# Reading a Nanobody's Grip on a Bacterial DUF3347 Protein

What can a binder do with a methionine that lies exposed in a surface loop? It is greasy and flexible, and its neighbors in this loop are a tyrosine, an asparagine and a lysine, so a partner has to offer grease and polarity almost side by side. The loop belongs to our target, a DUF3347 domain-containing protein from Bacteroidota.

Target sequence: MKTIILIAVASISILACNSDDKQSQETSVTGTDTSQTEAQASPGVNSINPIKEVVSSYLNLKNALANDDGKAAALAGSAVQKAIANADTASFSADQKKMFAEVNEDAIEHAEHIAANATNIEHQREHFETLSKDLYDMVKAFGTSQTLYQTHCPMYNKNKGANWLSETKEVKNPYFGSKMLTCGEVKEQIN

The binder is a nanobody, a single antibody domain that reaches its target mainly through three loops, CDR1 to CDR3. Its residues are numbered straight along the chain.

Starting nanobody: QVQLQESGGGLVQAGGSLRLSCATSTHLFRLDFVAWFRQAPGKEREFVAVLSLIGGSADYANSVKNRFTISRDNAKNTVYLQMNSLKPEDTAVYYCAAKELSSDPTYSGGDVNWGQGTQVTVSS

Predicted structure:
């Protein structure tokens, strides 16, 4: 008779087996499933990354400065300040809490100065340089829900250079704006 | 406002060399930097190289490292771009850009002045 094989429907066992309570695949118990349920959750893939609003508001700020728009940059700076202050730290690992504690006060201070200086875009850009370093550190520690590009212009700040994060490979320089909009080169892609 | 004039472009075969010149209307010690950019047809202007005139350091785009060298001649108020091992993809209009040195040491802003450009064509 033919059909015997369909019983391989035992494949249904699949679900049971896939229940994974076994930490299939040894797996090994590298302590896999035990305590790392939330580590398994992959929040950066299907959940809200805890710094997503910080990154989104930072990108708005970057784009405002690239467009020479000090008023929009001030509004975006206020949004960055608020997003950092409202970040949900309850899900942070010990290392993430330590890193965040080291940079959040600095990042808030720089964002506050950007928000307070709508009519002095050069002053906003000075603070944006340091804020961008803090954002890079946050992104490396928490990951990102979107691809980002670390971009570098060698000529800003008396040729010391400066970095920024961008959502695109296209170079739109926030430090020079229209004076030298394409000054920069992508140095790193962050997924 | 500093005036810039590029020269030294032309047609060259792949593997060849050219030296571009950026003559400035002022002494180089009055400048913060001189940079080279290039623009191929249908593309945006892109960074090539920069020479800091304060500290003398240079930086290059990855696509030209080890093939291009930026240098200066203070007596002629000129910055050079030596381009070796040229490739067809180096074909572009090359522009120099410069920023004047600010008398305020804390000021990082200021205007960037551009030259008119010089054509470089690298044939295969």
């Amino acid at each position: 008779m033919k059909t015997i094989i369909l019983i391989a429907v035992a494949s249904i066992s699949i679900l049971a087996c896939n229940s994974d309570d076994k930490q299939s695949q040894e797996t090994s118990v590298t302590g896999t499933d035990t305590s790392q349920t939330e580590a398994q959750a992959s929040p950066g893939v299907n959940s809200i990354n805890p710094i997503k609003e910080v990154v989104s508001s930072y990108l708005n700020l970057k784009n405002a400065l690239a467009n020479d728009d000090g008023k929009a940059a001030a509004l975006a700076g206020s949004a960055v300040q608020k997003a950092i202050a409202n970040a949900d730290t309850a899900s942070f690992s010990a290392d993430q809490k330590k890193m965040f504690a080291e940079v959040n006060e600095d990042a808030i201070e720089h964002a506050e100065h950007i928000a307070a200086n709508a009519t002095n875009i050069e002053h906003q850009r000075e603070h944006f340089e340091t804020l961008s370093k803090d954002l890079y550190d946050m992104v490396k520690a928490f990951g990102t829900s979107q691809t980002l590009y670390q971009t570098h212009c060698p000529m800003y700040n008396k040729n010391k250079g400066a970095n920024w994060l961008s959502e695109t490979k296209e170079v739109k320089n926030p430090y020079f704006g229209s004076k030298m909009l394409t000054c920069g080169e992508v140095k790193e892609q962050i997924n | 406002q500093v005036q810039l004039q590029e020269s030294g472009g032309g047609l060259v075969q792949a593997g060849g060399s050219l030296r571009l010149s950026c003559a400035t209307s002022t002494h180089l010690f009055r400048l913060d930097f001189v940079a080279w950019f290039r623009q191929a047809p249908g593309k945006e202007r892109e960074f090539v190289a920069v020479l800091s005139l304060i500290g003398g350091s240079a930086d290059y785009a990855n696509s030209v490292k080890n093939r291009f060298t930026i240098s200066r001649d203070n007596a002629k108020n000129t910055v050079y771009l030596q381009m070796n091992s040229l490739k067809p993809e180096d074909t572009a209009v090359y522009y120099c850009a410069a920023k004047e040195l600010s008398s305020d040491p804390t000021y990082s802003g200021g205007d960037v002045n551009w030259g008119q450009g010089t054509q470089v064509t690298v044939s295969s």

That methionine is M155 of the target, followed by Y156, N157, K158 and N159. In the starting model, the binder's F33, A35, F37, F47 and V50 all pack against M155. Nearby, the binder's D32 and S52 hydrogen-bond to the target's N159, and its V112 lies against F176, K179 and M180. Both the structures and the verdicts below are computed by a prediction model; no assay stands behind them.

Each change is made on the parent sequence, the best design so far. A change predicted to improve it is carried forward; any other is dropped.

## CDR1 and the reach of CDR3

Predict the direction in which D32→R shifts affinity for the target. Downward; affinity likely drops, and by a large margin. In the parent sequence, D32 sits in CDR1 and hydrogen-bonds to the target's N159 through both its backbone and its side chain. With R32 the model settles on no reliable pose, so there are no new contacts to read. One inference is that a positive side chain is unwelcome so near the target's K158.

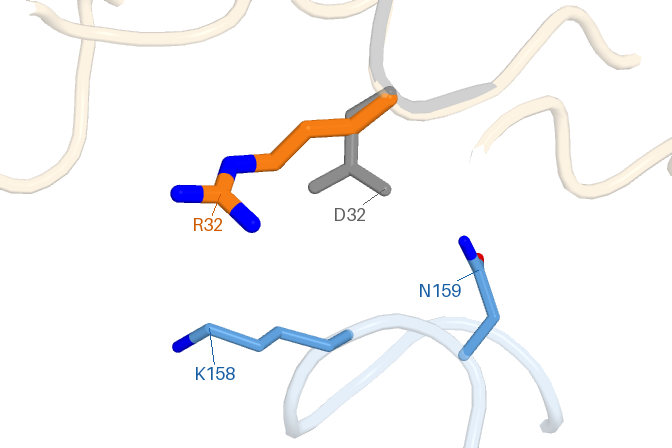
D32→R laid onto the earlier design's pose, with the target's K158 and N159. The close-ups each come from a single predicted structure, whose polar contacts are dashed; the description keeps to bonds found in a majority of the models.

What does G109→N, in CDR3, do to affinity? It leaves it about the same, by prediction. G109 only grazes the target's E122, and N109 does little more, brushing E122 and K179. Two neighboring backbone hydrogen bonds disappear, from the binder's Y107 to K158 and from its G110 to K179, yet the forecast hardly moves. Perhaps this stretch carries little of the binding.

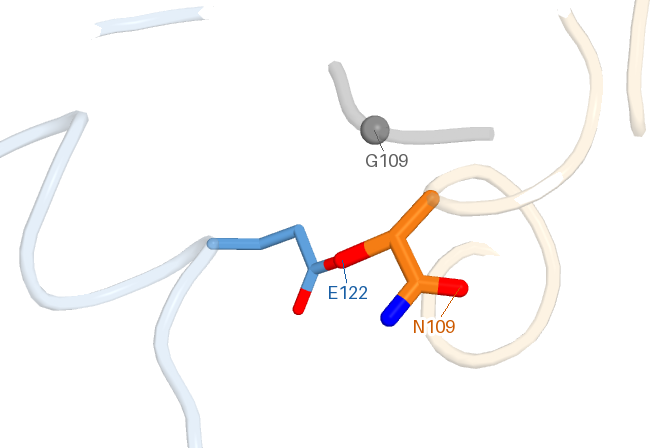
G109→N, with the old binder laid onto the new pose, near the target's E122.

Now move to the end of CDR3. Gain, loss or no change from V112→Q? Loss, and a large one, the model expects. V112 packs on the target's F176, K179 and M180, while Q112 yields no dependable pose. The likely reason is polarity: glutamine is a poor substitute for valine against a phenylalanine and a methionine.

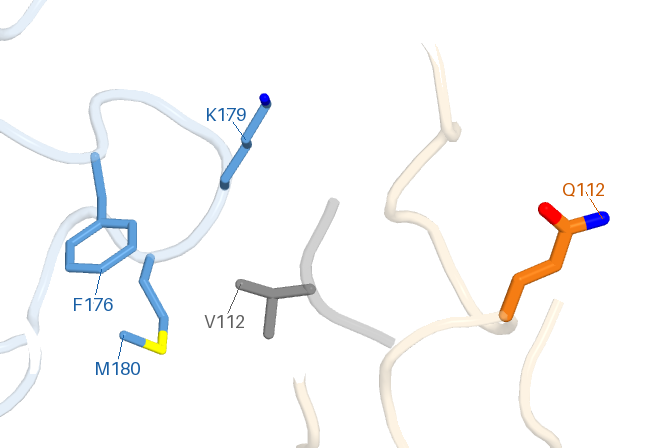
V112→Q laid onto the earlier design's pose, with the target's F176, K179 and M180.

Back to position 32, this time without a positive charge. Which way does D32→Q push affinity? Neither way; it is predicted to stay about the same. Q32 keeps the backbone hydrogen bond to N159, gives up the side-chain one, and lies against K158 instead. The binder's Y107 also loses its backbone bond to K158. The surviving bond and the new packing may make up for what is lost.

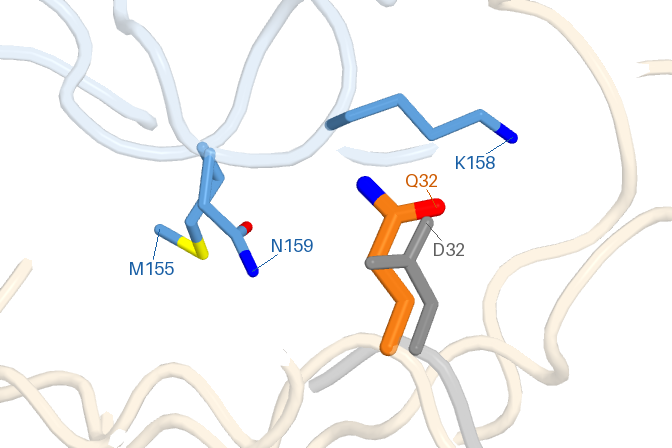
D32→Q beside the target's M155, K158 and N159.

## Position 33 and the middle of CDR3

Please excuse the basic question, but what does F33→A do to affinity for the target? It raises it, with a large predicted gain, and A33 joins the parent sequence. F33, in CDR1, packs on the target's M155, N159 and M180; A33 barely reaches the first two. What comes in exchange? The binder's K99, in CDR3, now hydrogen-bonds to the backbone of M155 and to N159, and packs on M155. Meanwhile F37 and F47 stop packing on M155, and G110 loses its backbone bond to K179. A fair inference is that removing the bulky ring makes room for the lysine.

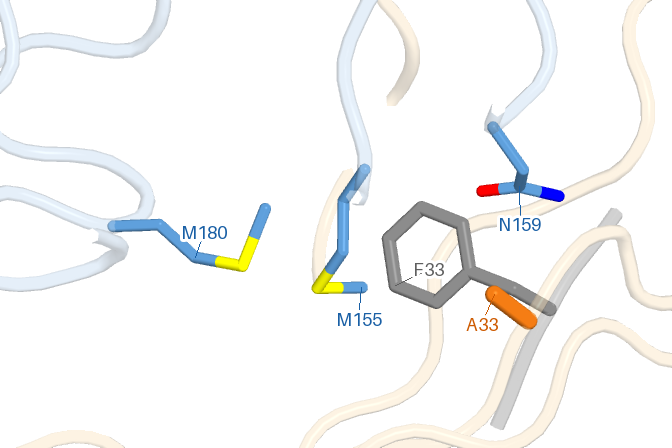
F33→A facing the target's M155, N159 and M180.

Gain, loss or no change from S108→F? Loss, a plain one, according to the model. S108, in CDR3, packs on the target's Y156 and N157 and hydrogen-bonds to N157 through both backbone and side chain. F108 keeps the packing and the backbone bond and adds contact with E126, but its side chain cannot hydrogen-bond. A greasy ring among polar groups probably costs more than its extra contact returns.

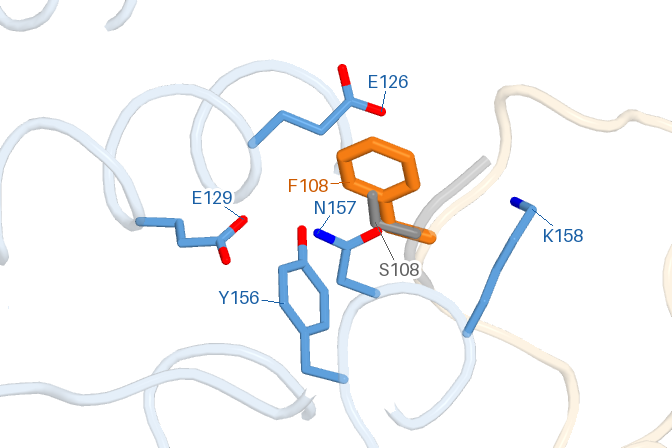
S108→F among the target's E126, E129, Y156, N157 and K158.

And if the same serine becomes an acid? Predict the direction for S108→D. Upward; affinity likely rises, plainly, and D108 enters the parent sequence. Its side chain hydrogen-bonds to the backbone of both N157 and K158 and still packs on Y156. Elsewhere, the binder's Y107 comes to rest on H123, while K99 no longer packs on M155. The inference is that a short, charged, polar side chain suits this exposed stretch of backbone.

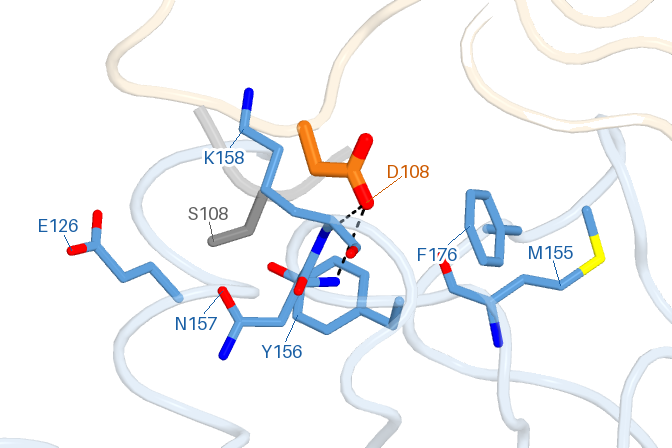
S108→D with the target's E126, M155, Y156, N157, K158 and F176.

What does T106→F, two residues earlier in CDR3, do to affinity? It reduces it, plainly, in the model's estimate. Can the contacts tell us why? They cannot: neither T106 nor F106 holds any steady contact with the target. The cause may lie within the binder, but nothing here shows it.

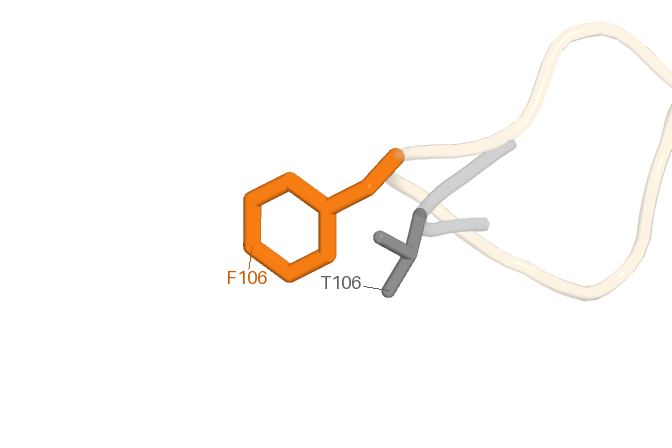
T106→F, with no target residue close enough to be drawn.

## The polar cluster around N159

D32 now has a different neighborhood, with A33 beside it. Gain, loss or no change from D32→E? Loss, and a large one, by prediction. The charge is the same, but E32 gives up the hydrogen bond to N159 and packs on K158. The binder's K99 loses its bond to the backbone of M155, and D108 its bond to the backbone of K158. Is the extra length to blame? Not by length alone, since Q32 is just as long and came out even, though in an earlier parent sequence. The lost hydrogen bonds are the likelier reason.

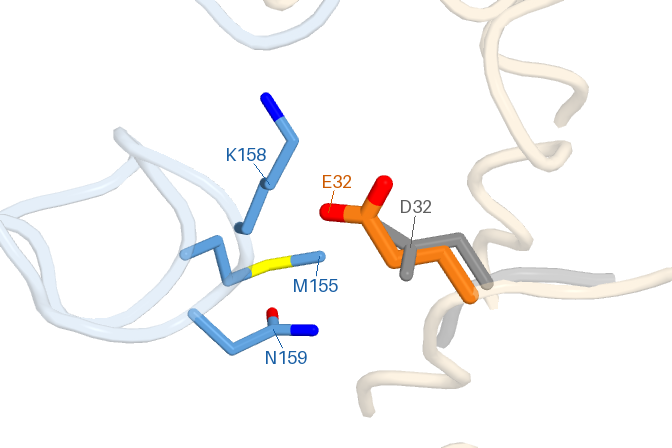
D32→E near the target's M155, K158 and N159.

Another binder residue faces N159 from CDR2. In which direction does S52→D move affinity? Upward; a plain rise is expected, and D52 is carried forward. In the current parent sequence, S52 packs on N159 without a hydrogen bond. D52 keeps the packing and adds the bond, which probably accounts for the gain, asparagine being a natural partner for a polar side chain.

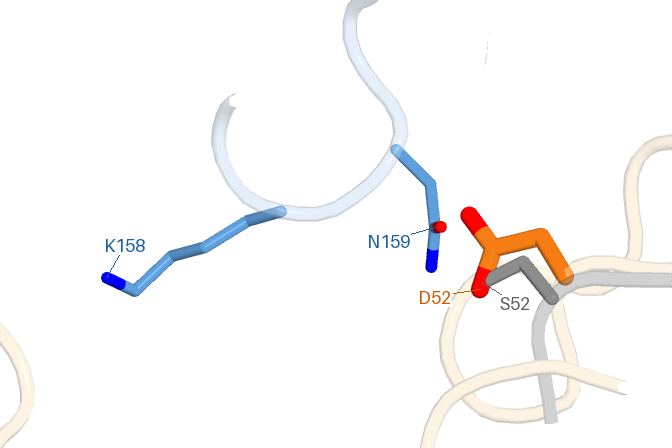
S52→D beside the target's K158 and N159.

What does K99→S do to affinity, then? It reduces it, by a large predicted margin. K99 hydrogen-bonds to the backbone of M155 and to N159, and it packs on F176. S99 merely grazes M155. Serine is polar too, but it is likely too short to replace a lysine's reach.

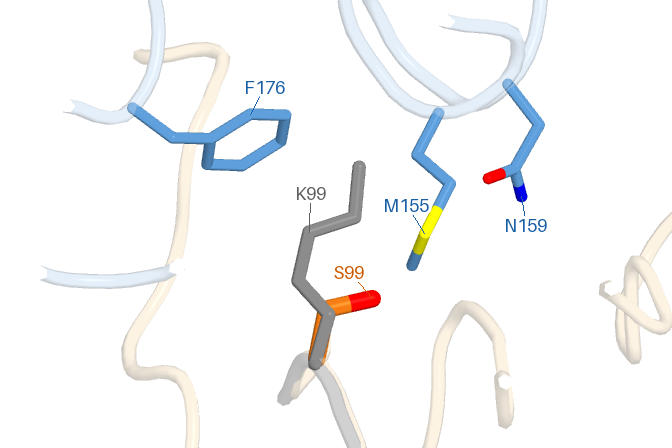
K99→S with the target's M155, N159 and F176.

Could position 33 itself supply a polar group? Gain, loss or no change from A33→T? Loss, again large, in the model's view. On paper T33 looks generous: it packs on M155 and hydrogen-bonds to N159. But D32 loses its backbone bond to N159, and K99 loses its bond to the same residue. The added bulk probably disturbs two partners to gain one.

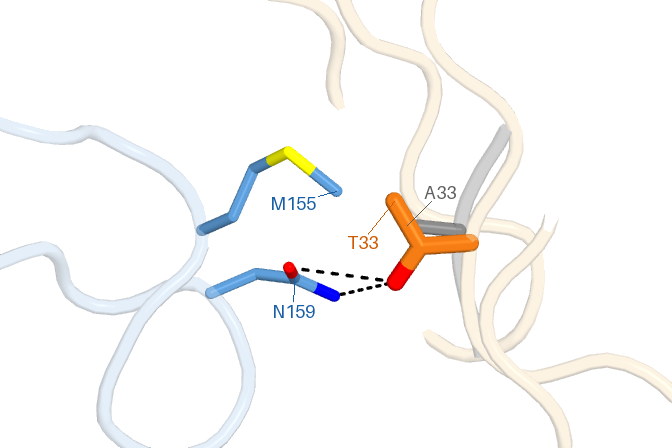
A33→T facing the target's M155 and N159.

## Along the loop, from Y107 to A35 to D108

Predict the direction for Y107→A. Neither; affinity is likely about unchanged. Y107, in CDR3, only skims the target's E122, E126 and K158, and A107 still skims K158. Where a large aromatic side chain makes so little contact, there is probably little to lose by trimming it.

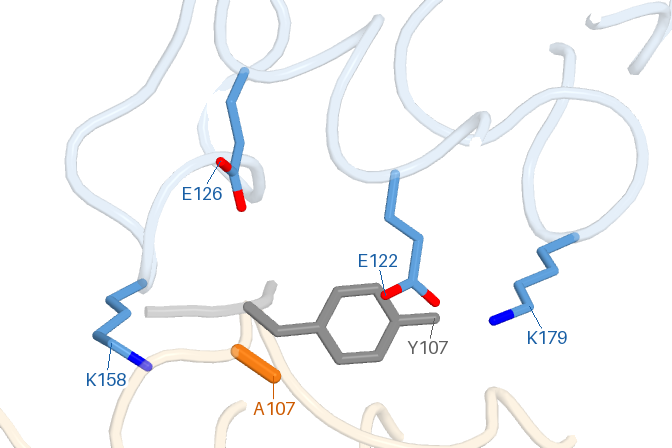
Y107→A near the target's E122, E126, K158 and K179.

What does A35→V, at the CDR1 end of the interface, do to affinity? It reduces it, plainly, if the model is right. This one is puzzling, because V35 packs on M155 just as A35 does, and the binder's F37 even gains contact with T182. The contacts show no loss; crowding by the larger side chain is possible, but only a guess.

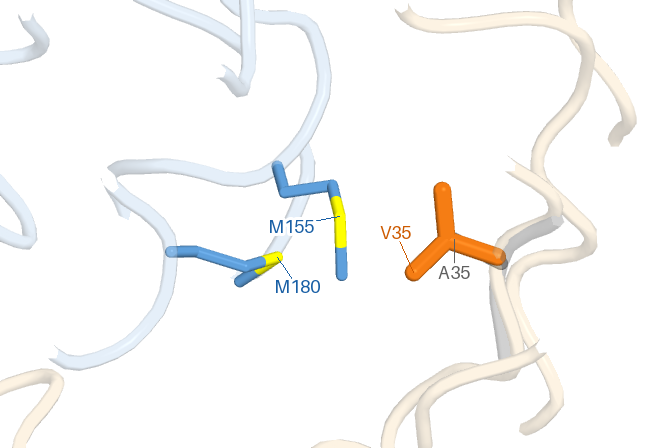
A35→V against the target's M155 and M180.

Gain, loss or no change from D108→H? No real change, the model predicts, so D108 stays. D108 packs on Y156 and N157, and its side chain hydrogen-bonds to the backbone of N157 and K158. H108 packs on those two and E126, and bonds to N157 through both backbone and side chain. The binder's K99 also packs on M155, and its D111 forms a salt bridge with K179. One polar arrangement seems to stand in for another.

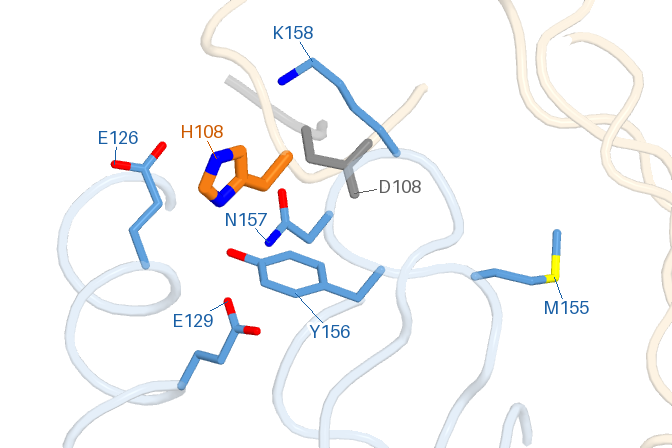
D108→H with the target's E126, E129, M155, Y156, N157 and K158.

## The whole interface

Where does that leave us? The best design carries F33→A, S108→D and S52→D, and is predicted to bind far better than the starting nanobody.

Final nanobody: QVQLQESGGGLVQAGGSLRLSCATSTHLFRLDAVAWFRQAPGKEREFVAVLDLIGGSADYANSVKNRFTISRDNAKNTVYLQMNSLKPEDTAVYYCAAKELSSDPTYDGGDVNWGQGTQVTVSS

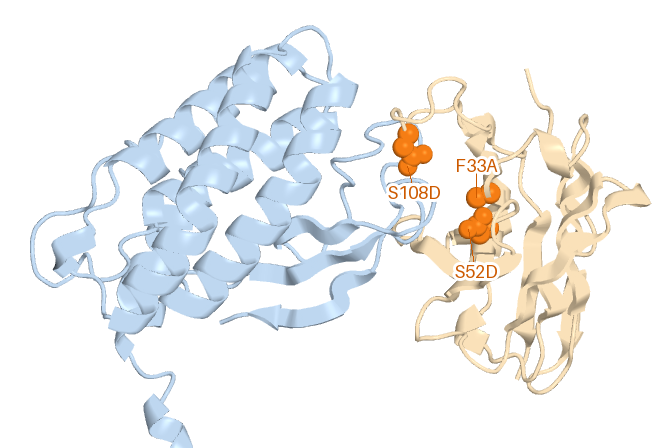
The whole final complex, target pale blue and binder pale orange, with the side chains that differ from the start as orange spheres.

So what does this target want from a binder? The predictions favor a polar grip on the loop from M155 to N159, set beside a greasy patch. For N159, they favor aspartate at 52 and at 32, where glutamine came out even in the first parent sequence but arginine and glutamate did badly. At 99 they favor a long lysine that reaches M155 and N159, with serine a poor replacement. At 108 they favor a side chain that can hydrogen-bond: aspartate beats serine, histidine matches aspartate, and phenylalanine falls behind.

Where should a binder stay small? At 33, alanine outdoes both phenylalanine and threonine, and at 35 it outdoes valine. Where should it stay greasy? At 112, where valine meets F176, K179 and M180 and glutamine fails. Positions 107 and 109 look tolerant of the one change tried at each, while phenylalanine at 106 is best avoided for reasons the contacts leave open. F37, F47, V50 and W114 also touch the target, but they were never varied, so their importance remains a question.